The target is a YolD-like protein from Paenibacillus larvae, with this sequence: MDKNKDQTDHFFESTALTPELTKQILDKLQFEKLRRKKAIVTLHDQGLMHKAITESYRIHRPITLLIRLQTGETAEITGVVTGINQVLERIRMLHLNGMEWVPKDRIIGIKMELIS

The binder is a 120-residue nanobody that starts out as: EVQLVESGGGLVQAGGSLRLSCAASGFTVSGYDTDWYRQAPGKQRVVVASIQRLGNTRYSNSVKGRFTISRDNAKNTVYLQMNSLKPEDTAVYYCAALVYRPSGPWVTYWGQGTQVTVSS

Here is the predicted structure of the unmutated complex.
């Protein structure tokens, strides 16, 4: 019995990015970059960060990842989650400068606007 | 310049073993995630094992219990020990590393691949 055949390949989920959806997301990110934000919350709890990542993936909500670099420095990546790889523990971010995979163990916080 | 060079592939009978090596240059394997992927004829390239920067390992269900990923930081090399090989394991095996560049983004670097053929 091969209950393990190719089923593990479903650990990788991604958004089917058409040119139109990509433009919609990038336009939203450009608008969010320029507008005044009312309340920003920073999440550090693993469960809350997971929910924020999942929500960004599902409804294309912009979030900002706080990333610990190899140098020990912190960087920010603002974008929309477009992929989740549970096997490799990575998420894919579409941001204004491109699209990249980010290791989850490098994410030390998530900033997002509190929606009232 | 980041480079990954795989070696250790070959022809082996079912039930046999092989050890693949991925020699890295241009970055330190202990600081980043390194993966083994494989691509069987006519199929998409899929991950089979990963060793994360902190040492945690991950395996696909199809190889769990049979394959072991490890690294030797002194040799800057990542290994894939493949035991109890099956004809279904026949594929080109690729080493890949997810490396941060100062300008961002994180970039996946790939080796050229090494062929593993398992005969029945």
């Amino acid at each position: 019995m091969d209950k393990n055949k190719d089923q593990t390949d479903h650990f990788f989920e991604s958004t089917a990015l058409t040119p139109e959806l990509t433009k919609q997301i990038l336009d939203k990110l450009q608008f969010e970059k320029l507008r005044r934000k009312k309340a920003i919350v920073t999440l550090h709890d693993q469960g809350l960060m997971h929910k924020a990542i999942t929500e960004s993936y599902r409804i294309h909500r912009p979030i900002t990842l706080l990333i610990r670099l190899q140098t020990g420095e912190t960087a920010e990546i603002t974008g929309v989650v477009t992929g989740i790889n549970q096997v490799l523990e990575r998420i894919r971010m579409l941001h204004l400068n491109g699209m990249e995979w980010v290791p989850k163990d490098r994410i030390i916080g998530i900033k997002m606007e509190l929606i009232s | 310049e980041v480079q990954l060079v795989e070696s250790g592939g070959g022809l082996v009978q079912a039930g046999g073993s092989l050890r693949l090596s991925c020699a890295a240059s241009g970055f330190t394997v202990s600081g980043y995630d390194t993966d083994w992927y494989r691509q069987a004829p006519g199929k998409q390239r899929v991950v089979v094992a990963s060793i994360q920067r902190l040492g945690n390992t991950r395996y696909s269900n199809s190889v769990k219990g049979r394959f072991t990923i490890s690294r030797d930081n002194a040799k800057n090399t990542v290994y894939l020990q493949m035991n109890s090989l099956k004809p279904e394991d026949t594929a080109v095996y690729y080493c890949a590393a997810l490396v941060y560049r100062p300008s961002g983004p994180w970039v996946t670097y790939w080796g050229q691949g090494t062929q593993v053929t398992v005969s029945s």

The site of interest covers the target's strand residues L69, A75, E89, R90 and G98 to P103, its helical residues D105 and R106, and its loop residues Q7, Q70, V87, L88 and N97. Numbering is sequential along each chain and follows no antibody scheme. No experiment stands behind the structures or binding outcomes here; all are predictions.

Each variant is built on the best design so far, called the reference, and compared with it. The first reference is the starting nanobody, which cannot be placed on the target with confidence.

What's the likely effect of Y100I with W106E, which replace two aromatic residues of unknown contacts in the binder's CDR3 loop? A predicted loss in binding. The variant has no reliable pose either, so there is no structural explanation, and neither substitution can be singled out.

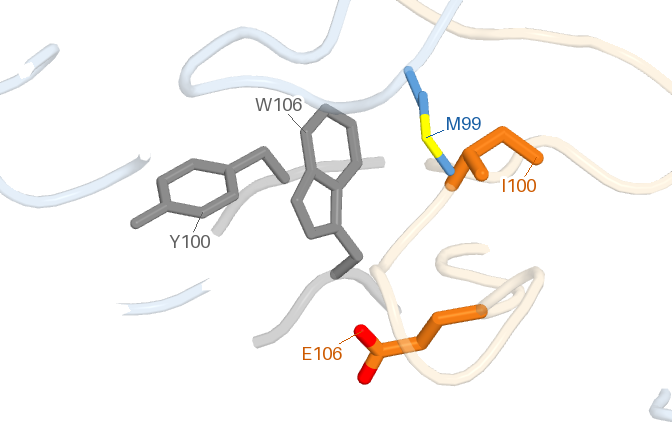
Y100I and W106E with target M99, the old binder laid onto the new pose, showing old side chains in gray, new ones in orange and target residues in blue. Here and below, any dashes link polar atoms that lie close in one sampled model; the text follows the consensus of the predictions, so the two can differ.

R58L swaps a CDR2 arginine, its contacts also unknown, for leucine. Would a colleague be right to expect poorer binding, or mistaken? Mistaken: predicted binding is comparable, and the reference stays. The pose is still too uncertain to say what the leucine does.

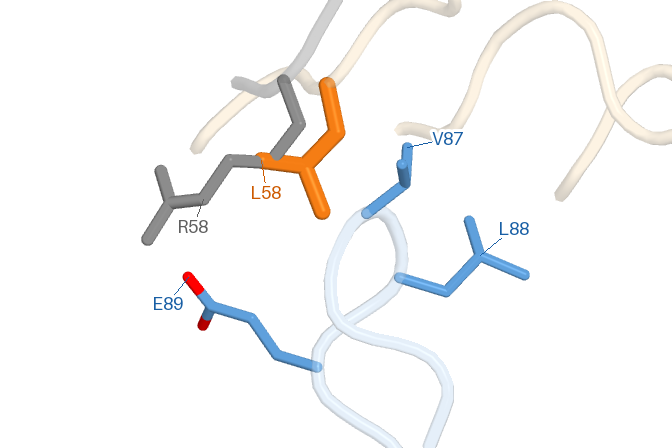
R58L with target V87, L88 and E89.

Is binding better or not after D33K, which reverses the charge of a CDR1 aspartate with no known partner? It is predicted to be worse. The negative charge may be useful here, but neither design has a pose firm enough to show why.

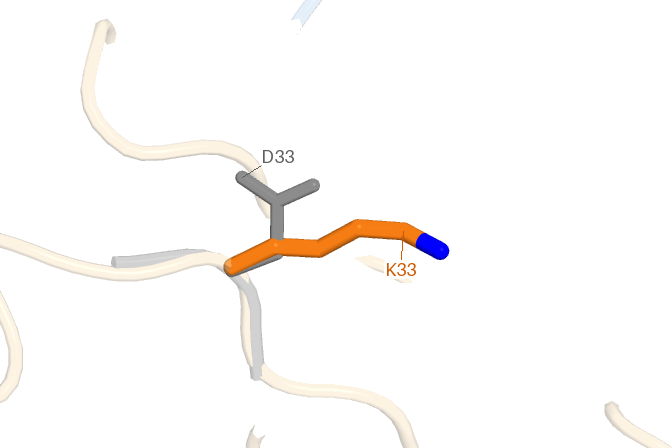
D33K, with the old binder laid onto the new pose and no target residue near enough to draw.

Does binding get worse or better with L98T, which replaces a CDR3 leucine whose contacts are likewise unsettled? Worse, by prediction, so the starting design remains the reference. Threonine is smaller, more polar and branched closer to the backbone, but without a dependable pose we cannot tell which difference matters.

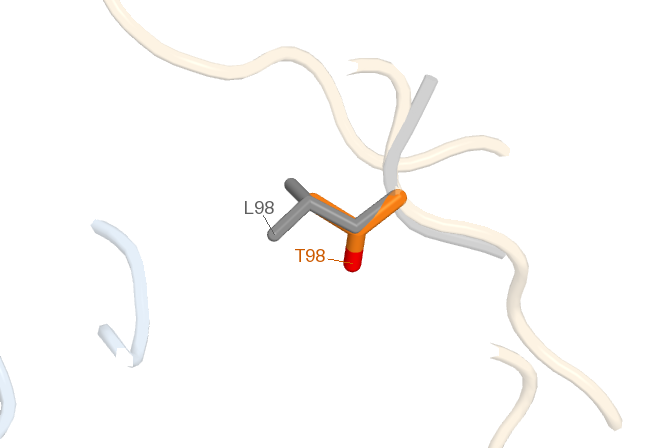
L98T, with the old binder laid onto the new pose and no target residue within drawing range.

Can G31N in CDR1 together with W106F in CDR3, two positions without established contacts, be regarded as beneficial? Yes, predicted binding improves, and this variant becomes the reference.

There is now a pose to read. Binder N31 packs against target Q70 and hydrogen-bonds to it, and makes a backbone hydrogen bond with target R106. Binder F106 rests against target I67, V102, P103 and R106, a largely nonpolar patch that plausibly suits a phenyl ring. Either substitution, or both, could account for the gain.

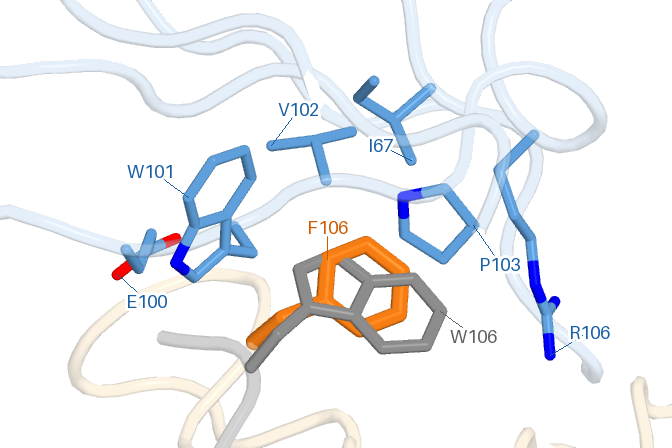
W106F with target I67, E100, W101, V102, P103 and R106.

In this reference, S50 in CDR2 hydrogen-bonds to target R90, and S103 in CDR3 grazes target N97. What should we expect from S50R with S103D? A loss in computed binding. The pose becomes uncertain again. An arginine beside target R90 could bring crowding and repulsion, though the pair does not separate that from the aspartate's effect.

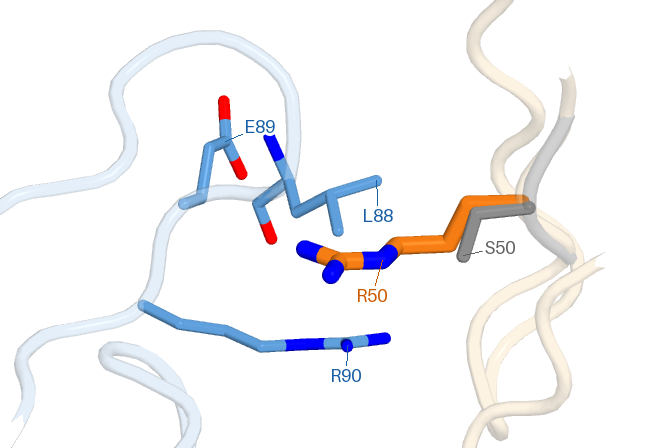
S50R with target L88, E89 and R90, the variant laid onto the earlier pose.

F106M replaces the binder's ring against target I67, V102, P103 and R106 with methionine. If a colleague guesses that it binds more poorly, do the predictions agree? They do, and the drop is large. The variant cannot be placed reliably. Methionine is hydrophobic but flexible, which suggests that this patch needs the flat, rigid shape of phenylalanine as well as its nonpolar character.

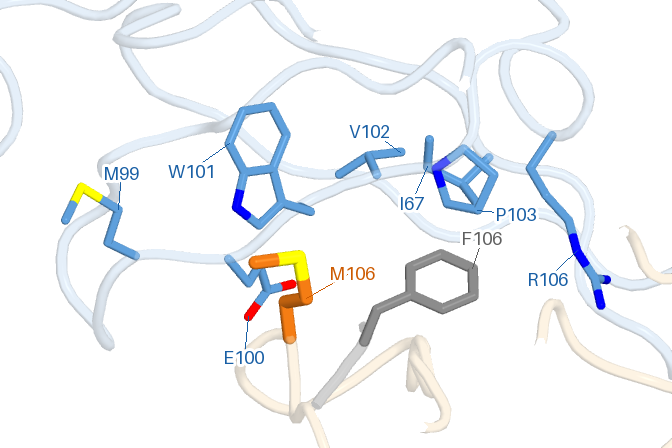
F106M with target I67, M99 to P103 and R106, the variant laid onto the earlier pose.

Binder D35, in CDR1, forms a salt bridge with target R90. Is binding better after D35S, or not? It is predicted to be far worse. No trustworthy pose remains. Serine is shorter and uncharged, so the likely cause is the loss of a charge pair that helps hold the nanobody in place.

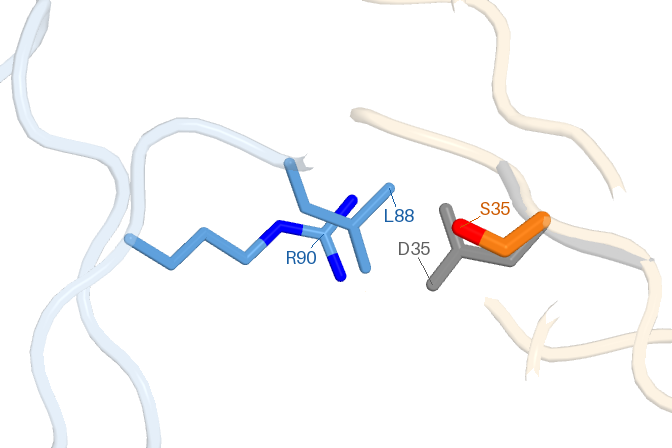
D35S with target L88 and R90, the variant laid onto the earlier pose.

P105, in CDR3, lies against target I77 and E100. Which way does binding move with P105K? It is predicted to get better, and the substitution joins the reference. The lysine only brushes target N97, G98 and E100, so the contacts do not explain the gain. A positive charge near E100, or a backbone freed from proline's constraint, might contribute.

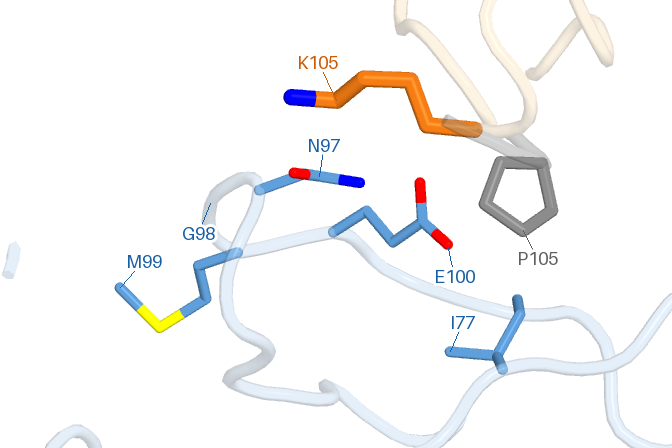
P105K with target I77, N97, G98, M99 and E100.

Binder Y100 leans on target L69, while K105 makes those light contacts around target E100. Does the CDR3 pair Y100R and K105T count as beneficial? No, it is strongly detrimental to predicted binding. R100 still meets target L69 and T105 packs against target E100, but binder R53 loses its packing with target R106. That loss may contribute, though this variant alone cannot assign blame to either substitution.

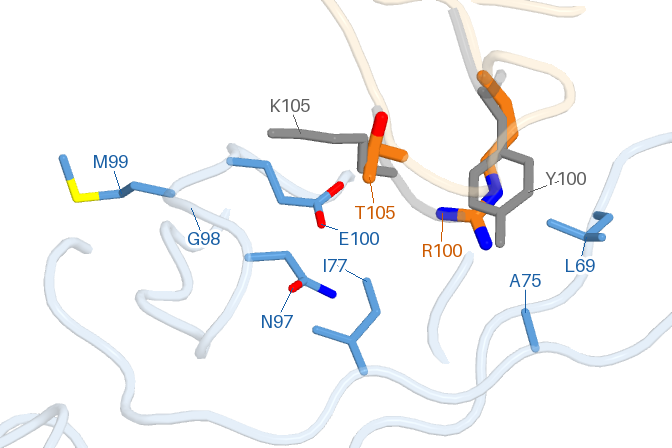
Y100R and K105T with target L69, A75, I77 and N97 to E100.

In the current reference, binder S50 makes only glancing contact with target L88 and R90. What's the likely effect of S50R alone? A large loss in predicted binding.

The new contacts look attractive. The arginine hydrogen-bonds to the backbone of target V87 and L88, packs against L88 and forms a salt bridge with E89, while binder K105 gains packing with target E100. But the pose shifts, and perhaps making room for the long side chain costs more than these contacts return.

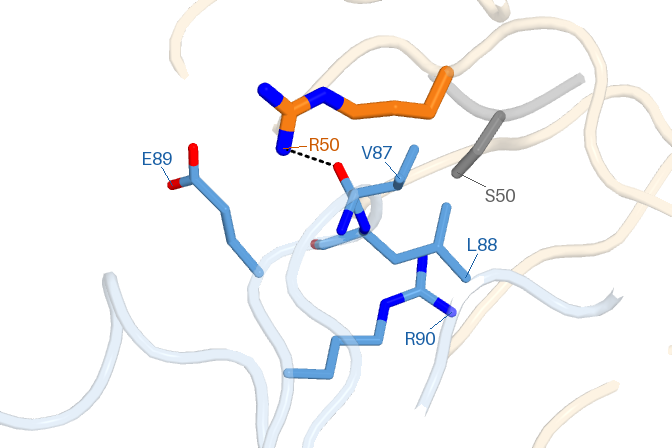
S50R with target V87, L88, E89 and R90.

Binder R58, in CDR2, packs against target V87, hydrogen-bonds to its backbone and forms a salt bridge with target E89. Would you side with a colleague who expects R58E to bind more poorly? The prediction does, by a wide margin. Glutamate keeps the V87 packing but loses both polar interactions. Since leucine is tolerated here in the starting design, repulsion from target E89 may matter as well as the missing bridge.

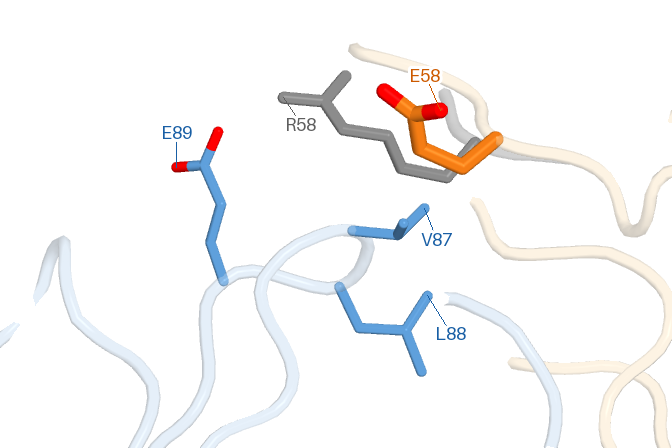
R58E with target V87, L88 and E89.

Does binding get worse or better with Y100K, which replaces the CDR3 tyrosine resting on target L69? Much worse, according to the prediction. The pose is no longer dependable, so the lysine's contacts are unknown. Its slender chain may be a poor substitute for a broad, flat group against the leucine.

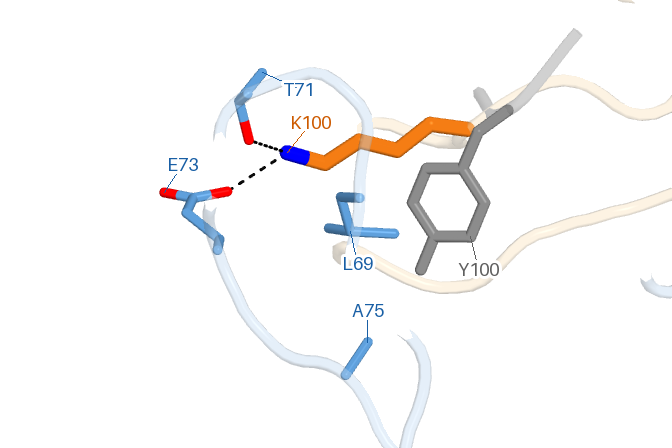
Y100K with target L69, T71, E73 and A75.

In CDR2, L54 just reaches target D105, and N56 has no consistent partner. Can L54F with N56D be called beneficial? No, predicted binding falls sharply. F54 still only skims target D105 and D56 finds no steady contact, so the contacts leave this result unexplained, and either substitution could be responsible.

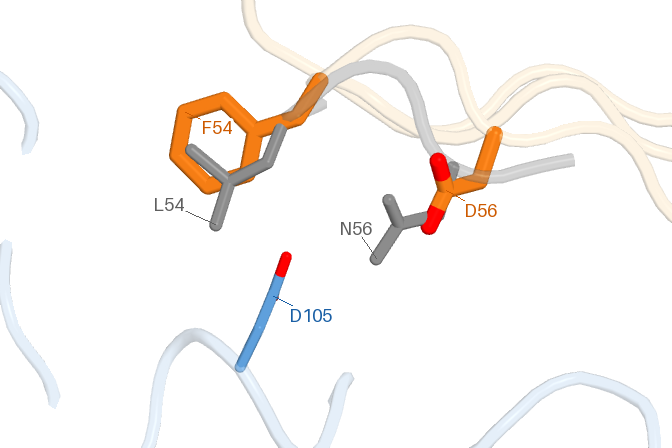
L54F and N56D with target D105.

Binder L98, in CDR3, nestles against target R90, W101 and P103. What is L98N likely to do? It makes no real change to predicted binding, and the reference keeps its leucine. Asparagine trades the packing for a hydrogen bond to the backbone of target W101, apparently an even exchange. Threonine, which fares worse in the starting design, may lack the geometry for that trade.

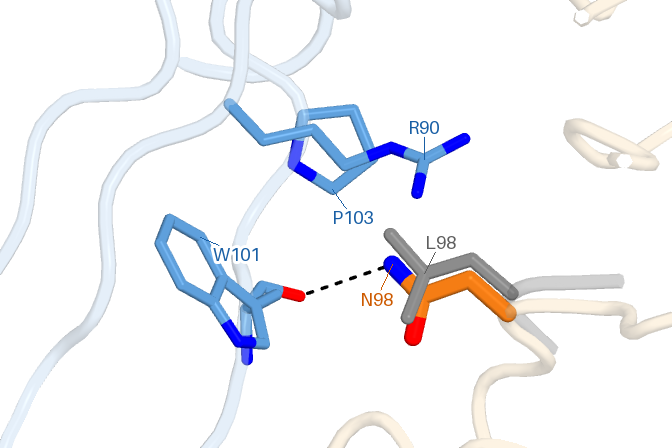
L98N with target R90, W101 and P103.

Binder D33, in CDR1, forms a salt bridge with target R90 but also sits near the like charge of target D105. What's the likely effect of D33F? A steep drop in predicted binding. The variant has no convincing pose. Taken with D33K, this suggests that the bridge is worth more than any relief from D105, although the bulk of both replacements could also hurt.

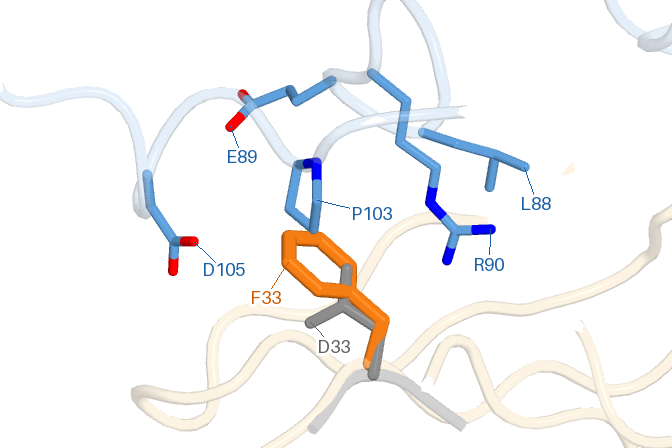
D33F with target L88, E89, R90, P103 and D105.

G104, in CDR3, has only a faint contact with target E100. If a colleague bets on poorer binding for G104K, does the bet pay off? No, computed binding is about the same, and the glycine stays. The lysine makes no lasting contact with the target, which probably leaves its charge with little to do.

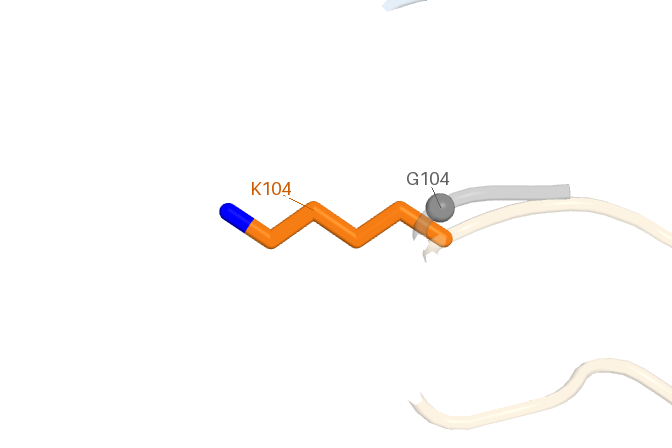
G104K, with no target residue close enough to draw.

Is binding better or not after Y100R alone, replacing the CDR3 tyrosine that packs against target L69? It is predicted to be better, and this variant becomes the reference. Arginine keeps the L69 contact, while binder K105 gains packing with target E100 and binder F106 loses its contact with target I67.

Arginine's flat guanidinium group may stand in for the ring in a way that lysine cannot, so charge alone is an unlikely explanation. The earlier pairing of Y100R with K105T differs from this variant only at position 105, which points to the threonine as the cause of that loss, at least alongside R100.

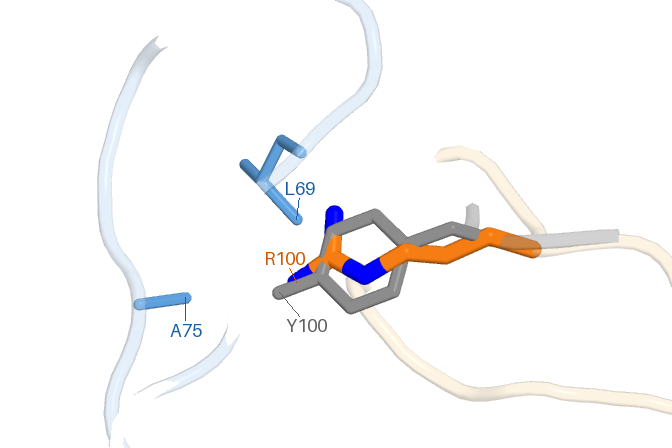
Y100R with target L69 and A75.

This variant is the best design overall, carrying G31N, Y100R, P105K and W106F. It is predicted to bind far better than the starting nanobody, though its modelled interface is only moderately confident.

Its sequence is: EVQLVESGGGLVQAGGSLRLSCAASGFTVSNYDTDWYRQAPGKQRVVVASIQRLGNTRYSNSVKGRFTISRDNAKNTVYLQMNSLKPEDTAVYYCAALVRRPSGKFVTYWGQGTQVTVSS

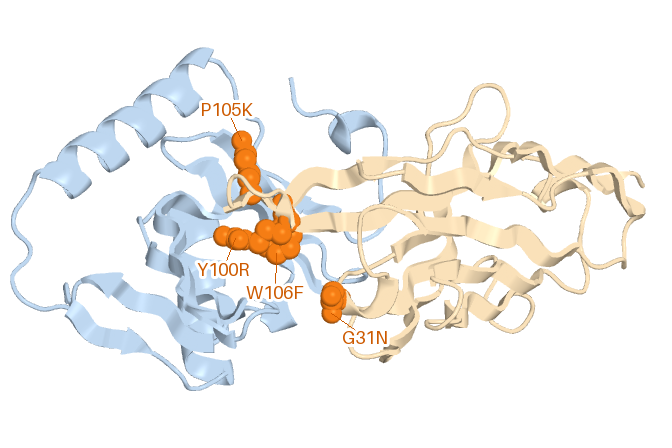
The whole final complex, with the target in pale blue, the binder in pale orange and the side chains that differ from the start as orange spheres.

So what does this target want from a binder? The predictions favor matched charges around target E89 and R90. Binder D33 and D35 both pair with R90, and every replacement tried at either position lowers predicted binding. Binder R58 pairs with target E89, which also takes a hydrogen bond from binder Q52, and binder R53 pairs with target D105.

In CDR3, they favor phenylalanine at 106 against target V102, P103 and R106, arginine at 100 against target L69, and lysine at 105, which ends up packing against target E100 and hydrogen-bonding to the backbone of N97. Position 98 accepts either leucine's packing or asparagine's hydrogen bond. In CDR1, N31 and Y32 meet target Q70, although N31 is never tested apart from F106. The binder's framework adds untested contacts, with Y37, R45 and W110 around target Q7 and V47 against target L88.

The predictions disfavor arginine at binder position 50, glutamate at 58, lysine at 100, methionine at 106, threonine at 105 alongside R100, and the pair L54F and N56D. They favor keeping the charge pairs intact and choosing side chains for shape as well as chemistry, since neither two positive residues nor two hydrophobic ones can be assumed interchangeable on this surface.